Side-chain preferences of a minibinder against methylated-DNA--[protein]-cysteine S-methyltransferase

A tryptophan at the start of a helix, just beyond a loop, is the most distinctive residue of this site on methylated-DNA--[protein]-cysteine S-methyltransferase. A helical minibinder of 70 residues gathers several side chains around it. All structures and outcomes described here are computed predictions, and none has been tested experimentally.

Target sequence: MSTEKAKPDREWAKNVWKVVADIPPGHVLTYGDVARLSGLPRAARRVSQAMSWAPKKLKLPWHRVINAQGKISIPEDSPWHRKQKELLQDEGVVFLNGKVDLDRYGYRGAVDRLLWGEPHDLA

Starting binder sequence: QDEEEMAMNFAILASYIDTVAEENPDPEEVKKLKKALKEVESSYRKYRIFLDWENNPDMTVDELLEKLAQ

The tryptophan is target W80. The binder's first helix runs from there across target W62 and I74 to a more polar region around target S48, N67 and R45, while its second and third helices add a few contacts. Each design makes one edit to the running best, initially the starting binder, and replaces it only by ranking better.

(1) With E to Q at position 5, the design ranks about the same as the start. Binder E5 forms a salt bridge with target K56, whereas the neutral glutamine only grazes that lysine. The charge pair apparently contributes little, as is common for salt bridges open to water, and E5 stays.

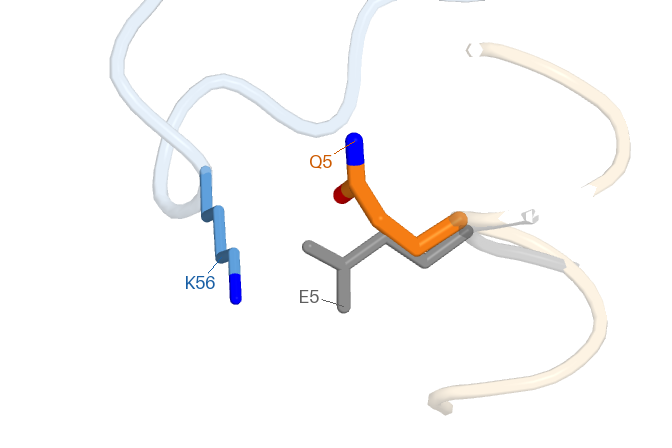
E to Q at binder position 5 beside target K56, with the old side chain gray, the new one orange and the target blue. The close-ups each come from a single predicted structure, whose polar contacts are dashed; the text counts only contacts that most of the models share.

(2) F to Y at position 10 is predicted to bind better and gives the new running best. The phenylalanine rests against target W80, and the tyrosine keeps that contact while also reaching target I74. Binder E41 gains a backbone hydrogen bond with target W80, and binder E54 meets target Q49. The slightly longer aromatic side chain may seat this part of the interface more snugly.

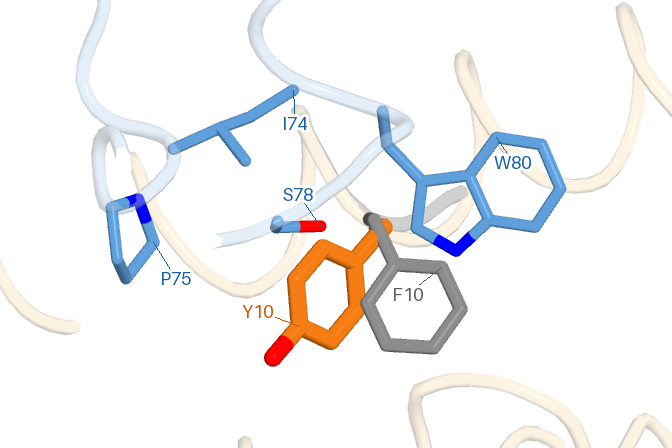
F to Y at binder position 10, with target I74, P75, S78 and W80.

(3) Changing W to Q at position 53 ranks worse and is dropped. Binder W53, in the third helix, has no lasting contact with the target, yet with glutamine there the binder cannot be placed reliably. The large ring may support the binder's own fold, although the interface contacts cannot establish this.

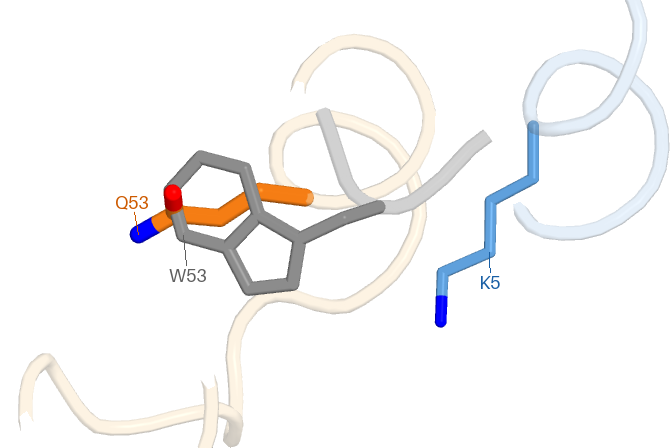
W to Q at binder position 53, with target K5.

(4) E to S at position 22 leaves the ranking essentially unchanged. Late in the first helix, binder E22 hydrogen bonds to target Q69, while the shorter serine makes no persistent contact. This peripheral bond seems dispensable, but the running best keeps its glutamate.

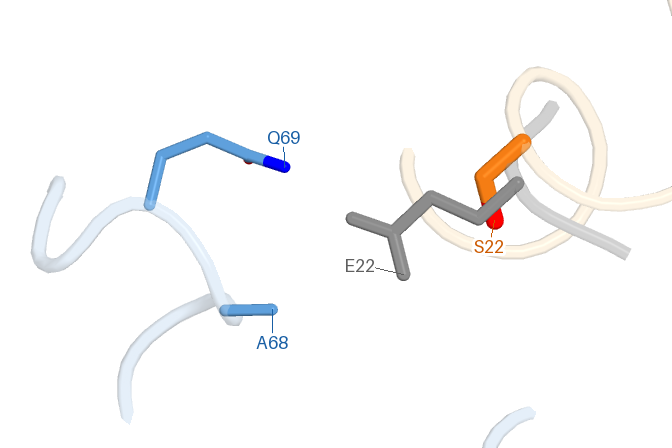
E to S at binder position 22, near target A68 and Q69.

(5) The design with E to T at position 41 is predicted to bind worse. From the second helix, binder E41 makes a hydrogen bond to target S78 and a backbone hydrogen bond with target W80. Threonine loses both and merely brushes W80, while binder Y10 loses its contact with target I74. The glutamate, which is retained, may therefore steady the neighbouring aromatic packing.

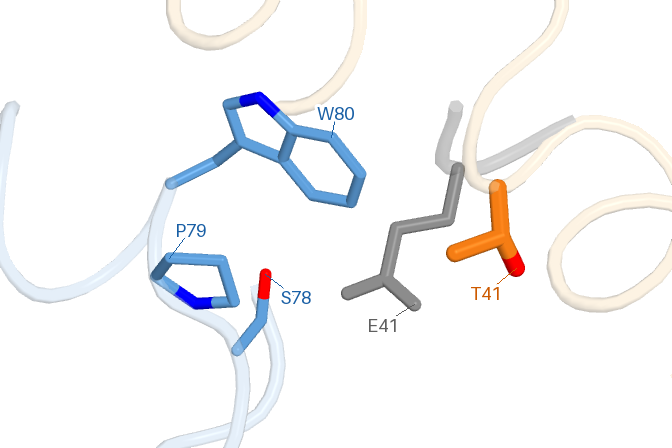
E to T at binder position 41, with target S78, P79 and W80.

(6) M to R at position 8 ranks worse, so methionine remains. Binder M8 lies against target W62, a good pairing of a flexible nonpolar chain with an aromatic ring. With arginine, the arrangement of the complex becomes uncertain, plausibly because a charged group is hard to accommodate in this hydrophobic patch.

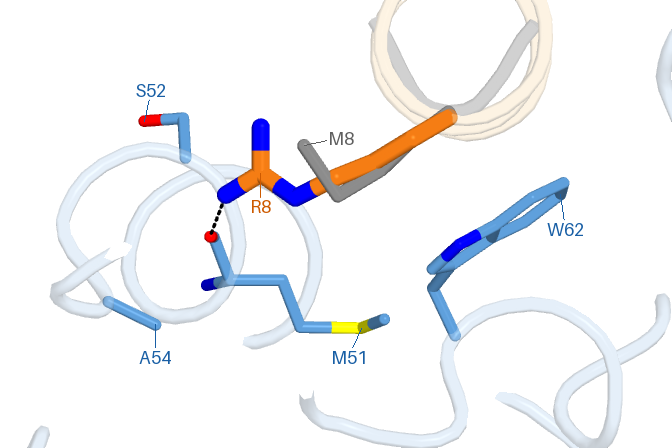
M to R at binder position 8, with target M51, S52, A54 and W62.

(7) For E to V at position 41, predicted binding is worse and the edit is set aside. Valine makes only glancing contact with target S78 and W80, in place of the glutamate's hydrogen bonds. Valine and threonine are both short and branched near the backbone, so lost reach, a poorer fit to the helix, or both could explain the two results.

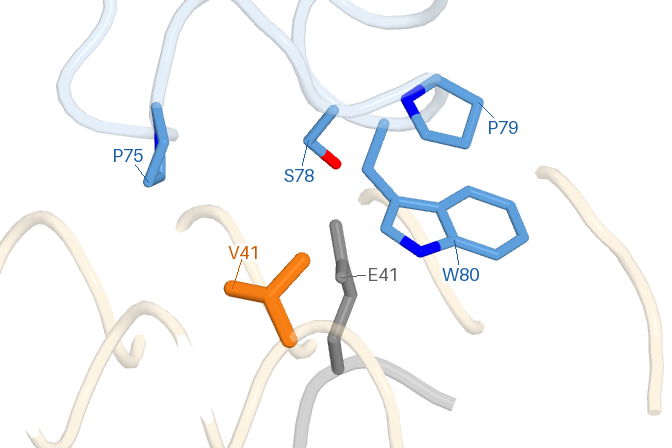
E to V at binder position 41, with target P75, S78, P79 and W80.

(8) V to Y at position 20 ranks about level with the running best and is not kept. Binder V20 scarcely reaches target R45, whereas tyrosine lies against it. Binder Y16 also meets target Q49, and binder E41 trades its backbone hydrogen bond with target W80 for packing. These changes may cancel, or each may matter little.

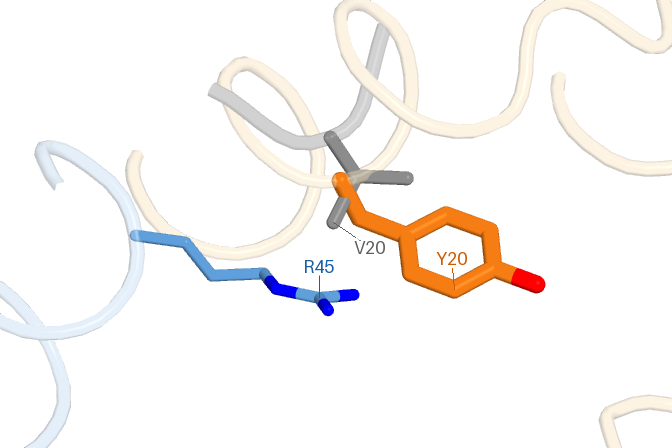
V to Y at binder position 20, beside target R45.

(9) Editing L to T at position 51 gives a design that ranks worse. Binder L51 reaches from the third helix to target S52, and the smaller, more polar threonine has no stable partner on the target. Lost nonpolar contact or a less stable helix could be responsible, and leucine stays.

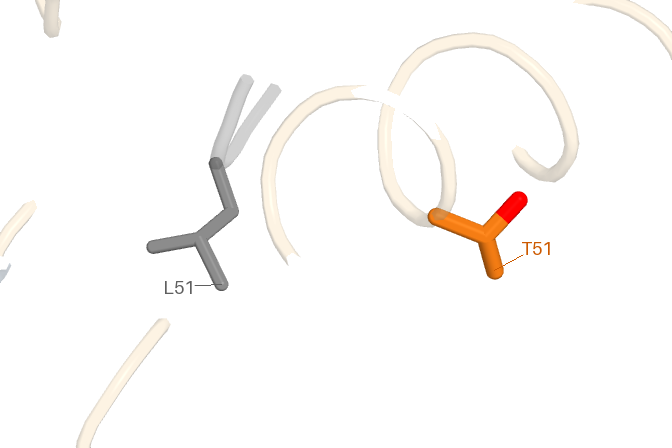
L to T at binder position 51, with the old binder laid onto the new pose and no target residue close enough to draw.

(10) S to G at position 15 ranks better and is carried forward alongside Y10. In the first helix, binder S15 touches target Y31 and hydrogen bonds to target S48, while glycine only skims target Y31, S48 and S73. Losing contacts does not itself explain the gain. Glycine usually destabilizes a helix, but removing the side chain here may let the helix settle closer to the target.

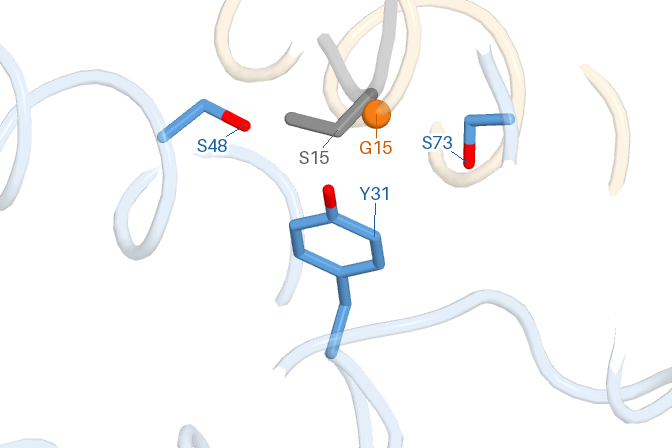
S to G at binder position 15, with target Y31, S48 and S73.

(11) A to Y at position 7 is predicted to bind far worse and is discarded. Binder A7 fits among target W62, W80 and K83. Tyrosine keeps these neighbours, adds target Q84 and L87, and hydrogen bonds to the Q84 backbone. The additional contacts probably reflect crowding, with a large ring wedged into a space suited to a methyl group.

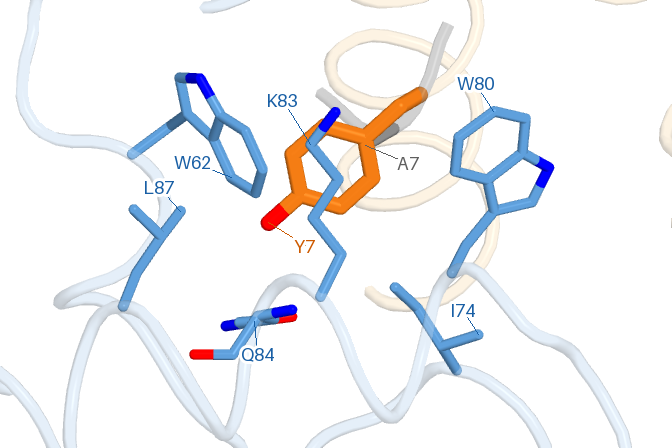
A to Y at binder position 7, with target W62, I74, W80, K83, Q84 and L87.

(12) With D to H at position 18, the design ranks worse. Binder D18 sits against target N67 and S73 and hydrogen bonds to both. Histidine still touches N67 but bonds to target Q69 instead. Added contacts from binder E22 to target Q69 and binder N55 to target W53 do not compensate. The compact carboxylate appears better matched to this target loop and is retained.

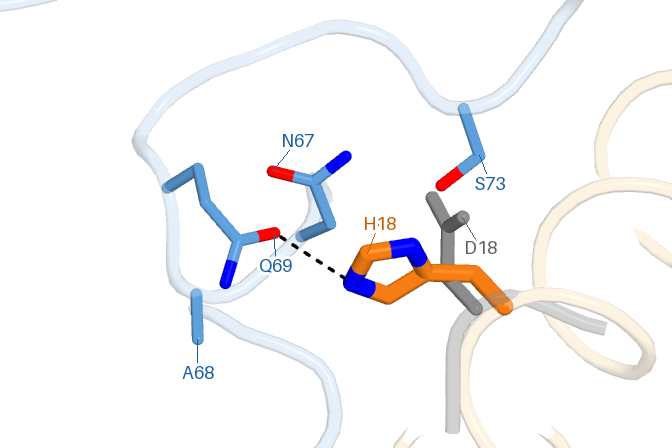
D to H at binder position 18, with target N67, A68, Q69 and S73.

(13) A to S at position 11 makes no clear difference to the ranking. Serine preserves the alanine's packing against target W62 and I74 and adds a hydrogen bond to target Q84, while binder K38 forms a salt bridge with target D77. The new bond may only repay the cost of removing water from the hydroxyl. The running best keeps A11.

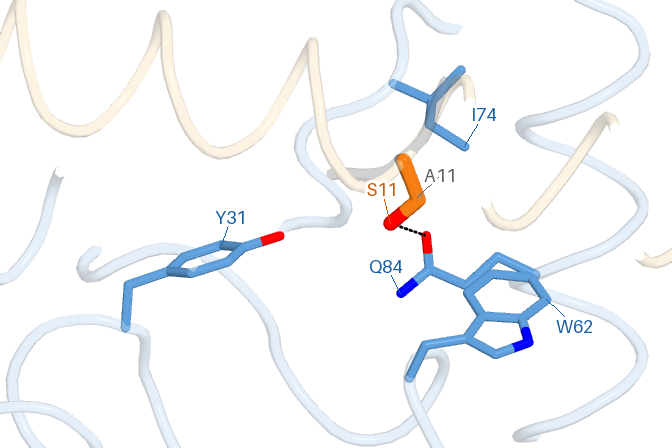
A to S at binder position 11, with target Y31, W62, I74 and Q84.

(14) The design carrying M to R at position 6 is predicted to bind about as well as the running best, which stands. Both side chains lie against target W80. Arginine can presumably offer its long hydrocarbon stem to the ring while leaving its charge in water, an option it may lack at binder position 8.

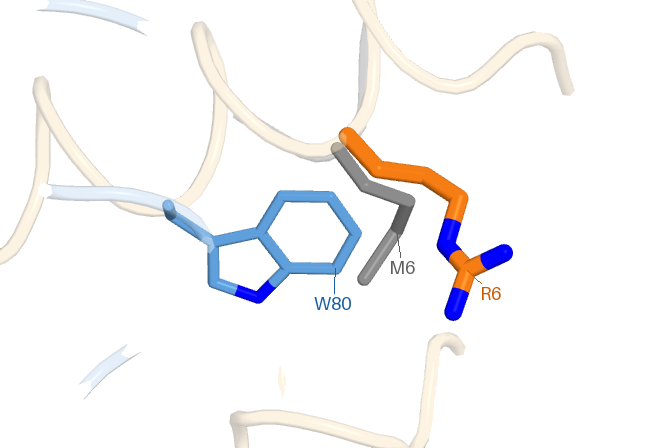
M to R at binder position 6, beside target W80.

(15) N to W at position 55 ranks much the same and is not adopted. Binder N55, in the third helix, touches and hydrogen bonds to target Q49, whereas tryptophan makes only a backbone hydrogen bond there. The binder's second helix gains contacts with target P75, D77 and S78, but binder E23 loses its bond to the target A44 backbone and binder E54 leaves target Q49. Gains and losses seem to balance.

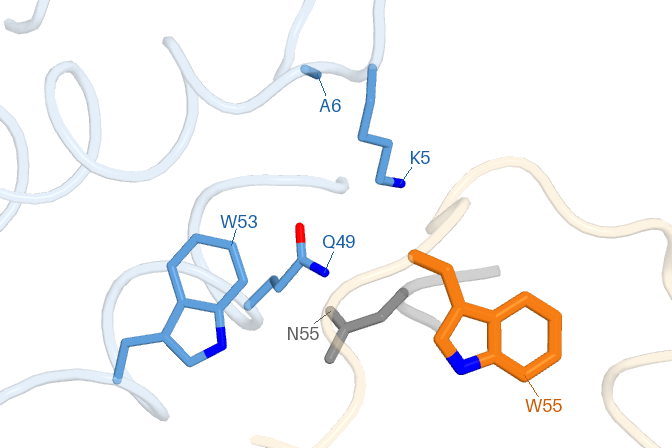
N to W at binder position 55, with target K5, A6, Q49 and W53.

(16) Y to M at position 47 ranks far better and joins Y10 and G15 in the running best. This third-helix position hardly meets the target: tyrosine grazes target S52, and methionine grazes target W80. Binder E4 gains a hydrogen bond to target W62, and binder N55 gains packing against target W53. Meanwhile, binder E23 and N55 lose hydrogen bonds to target A44 and Q49, and binder L51 loosens from target S52. These exchanges do not account for so large a gain, though flexible methionine may let the binder's helices settle more favorably.

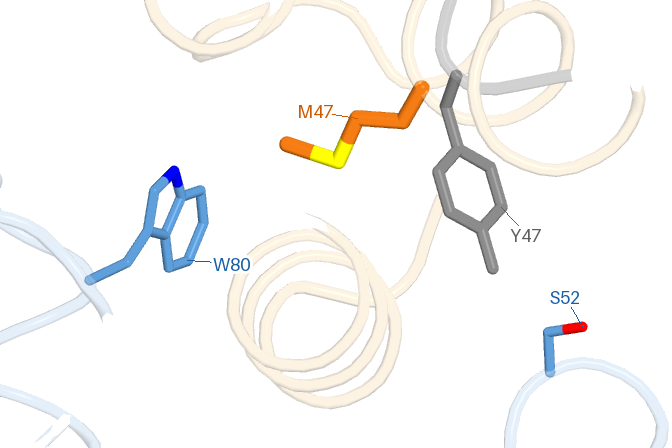
Y to M at binder position 47, with target S52 and W80.

(17) After Y to L at position 10, predicted binding is far worse, and tyrosine stays. Leucine still contacts target I74 and W80. However, binder E4 loses its bond to target W62 and binder D18 its packing against target S73, while new hydrogen bonds form to target Y31 and W53. Taken with design 2, this suggests that a flat ring matters here and that tyrosine's extra reach helps further.

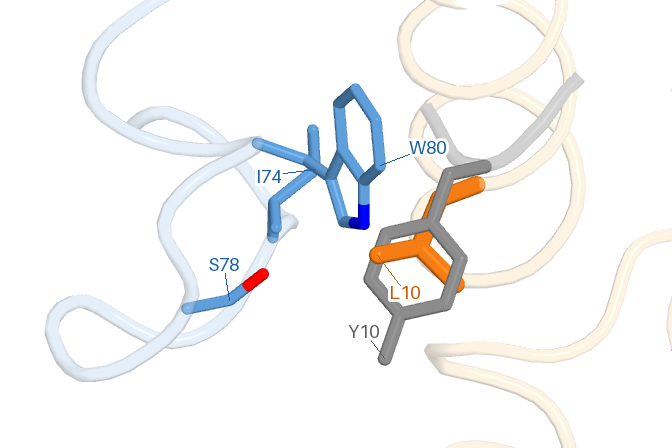
Y to L at binder position 10, with target I74, S78 and W80.

(18) L to F at position 51 ranks about the same, leaving the running best unchanged. Binder L51 now only brushes target S52, and phenylalanine restores fuller contact. Binder Y16 exchanges its backbone hydrogen bond with target S48 for packing, and binder E54 and N55 gain bonds to target S48 and Q49. Considered with design 9, the position seems to favor nonpolar bulk without requiring one shape.

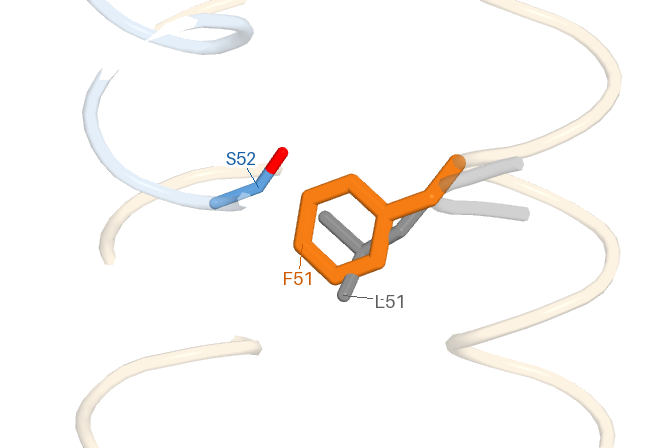
L to F at binder position 51, beside target S52.

The overall best is design 16, which combines F to Y at position 10, S to G at position 15 and Y to M at position 47. It ranks far better than the start, and its interface is predicted with confidence.

Final binder sequence: QDEEEMAMNYAILAGYIDTVAEENPDPEEVKKLKKALKEVESSYRKMRIFLDWENNPDMTVDELLEKLAQ

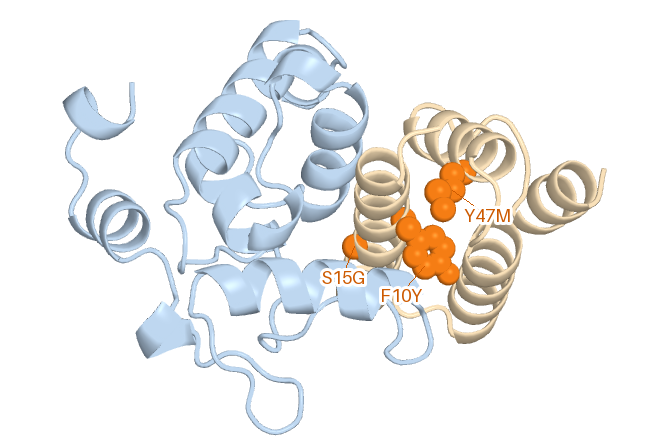
The final complex, with the target pale blue, the binder pale orange and the side chains that differ from the start as orange spheres.

The predictions favor an interface carried by the binder's first helix, with tyrosine at position 10 against target I74 and W80, nonpolar methionine at 8 against target W62, and aspartate at 18 bonding to target N67 and S73. Small residues suit the positions between and beside them: alanine at 7, alanine or serine at 11, and glycine at 15. In the binder's other helices, the predictions favor glutamate at 41 for target S78 and W80, methionine at 47, leucine or phenylalanine at 51, and tryptophan at 53. Binder positions 5, 6, 20, 22 and 55 tolerate the edits tried without clear benefit. The choices to avoid are a bulky ring at 7, arginine at 8, leucine at 10, histidine at 18, short branched residues at 41, threonine at 51 and glutamine at 53. On this surface, a side chain's fit appears to matter more to predicted binding than how many target residues it touches.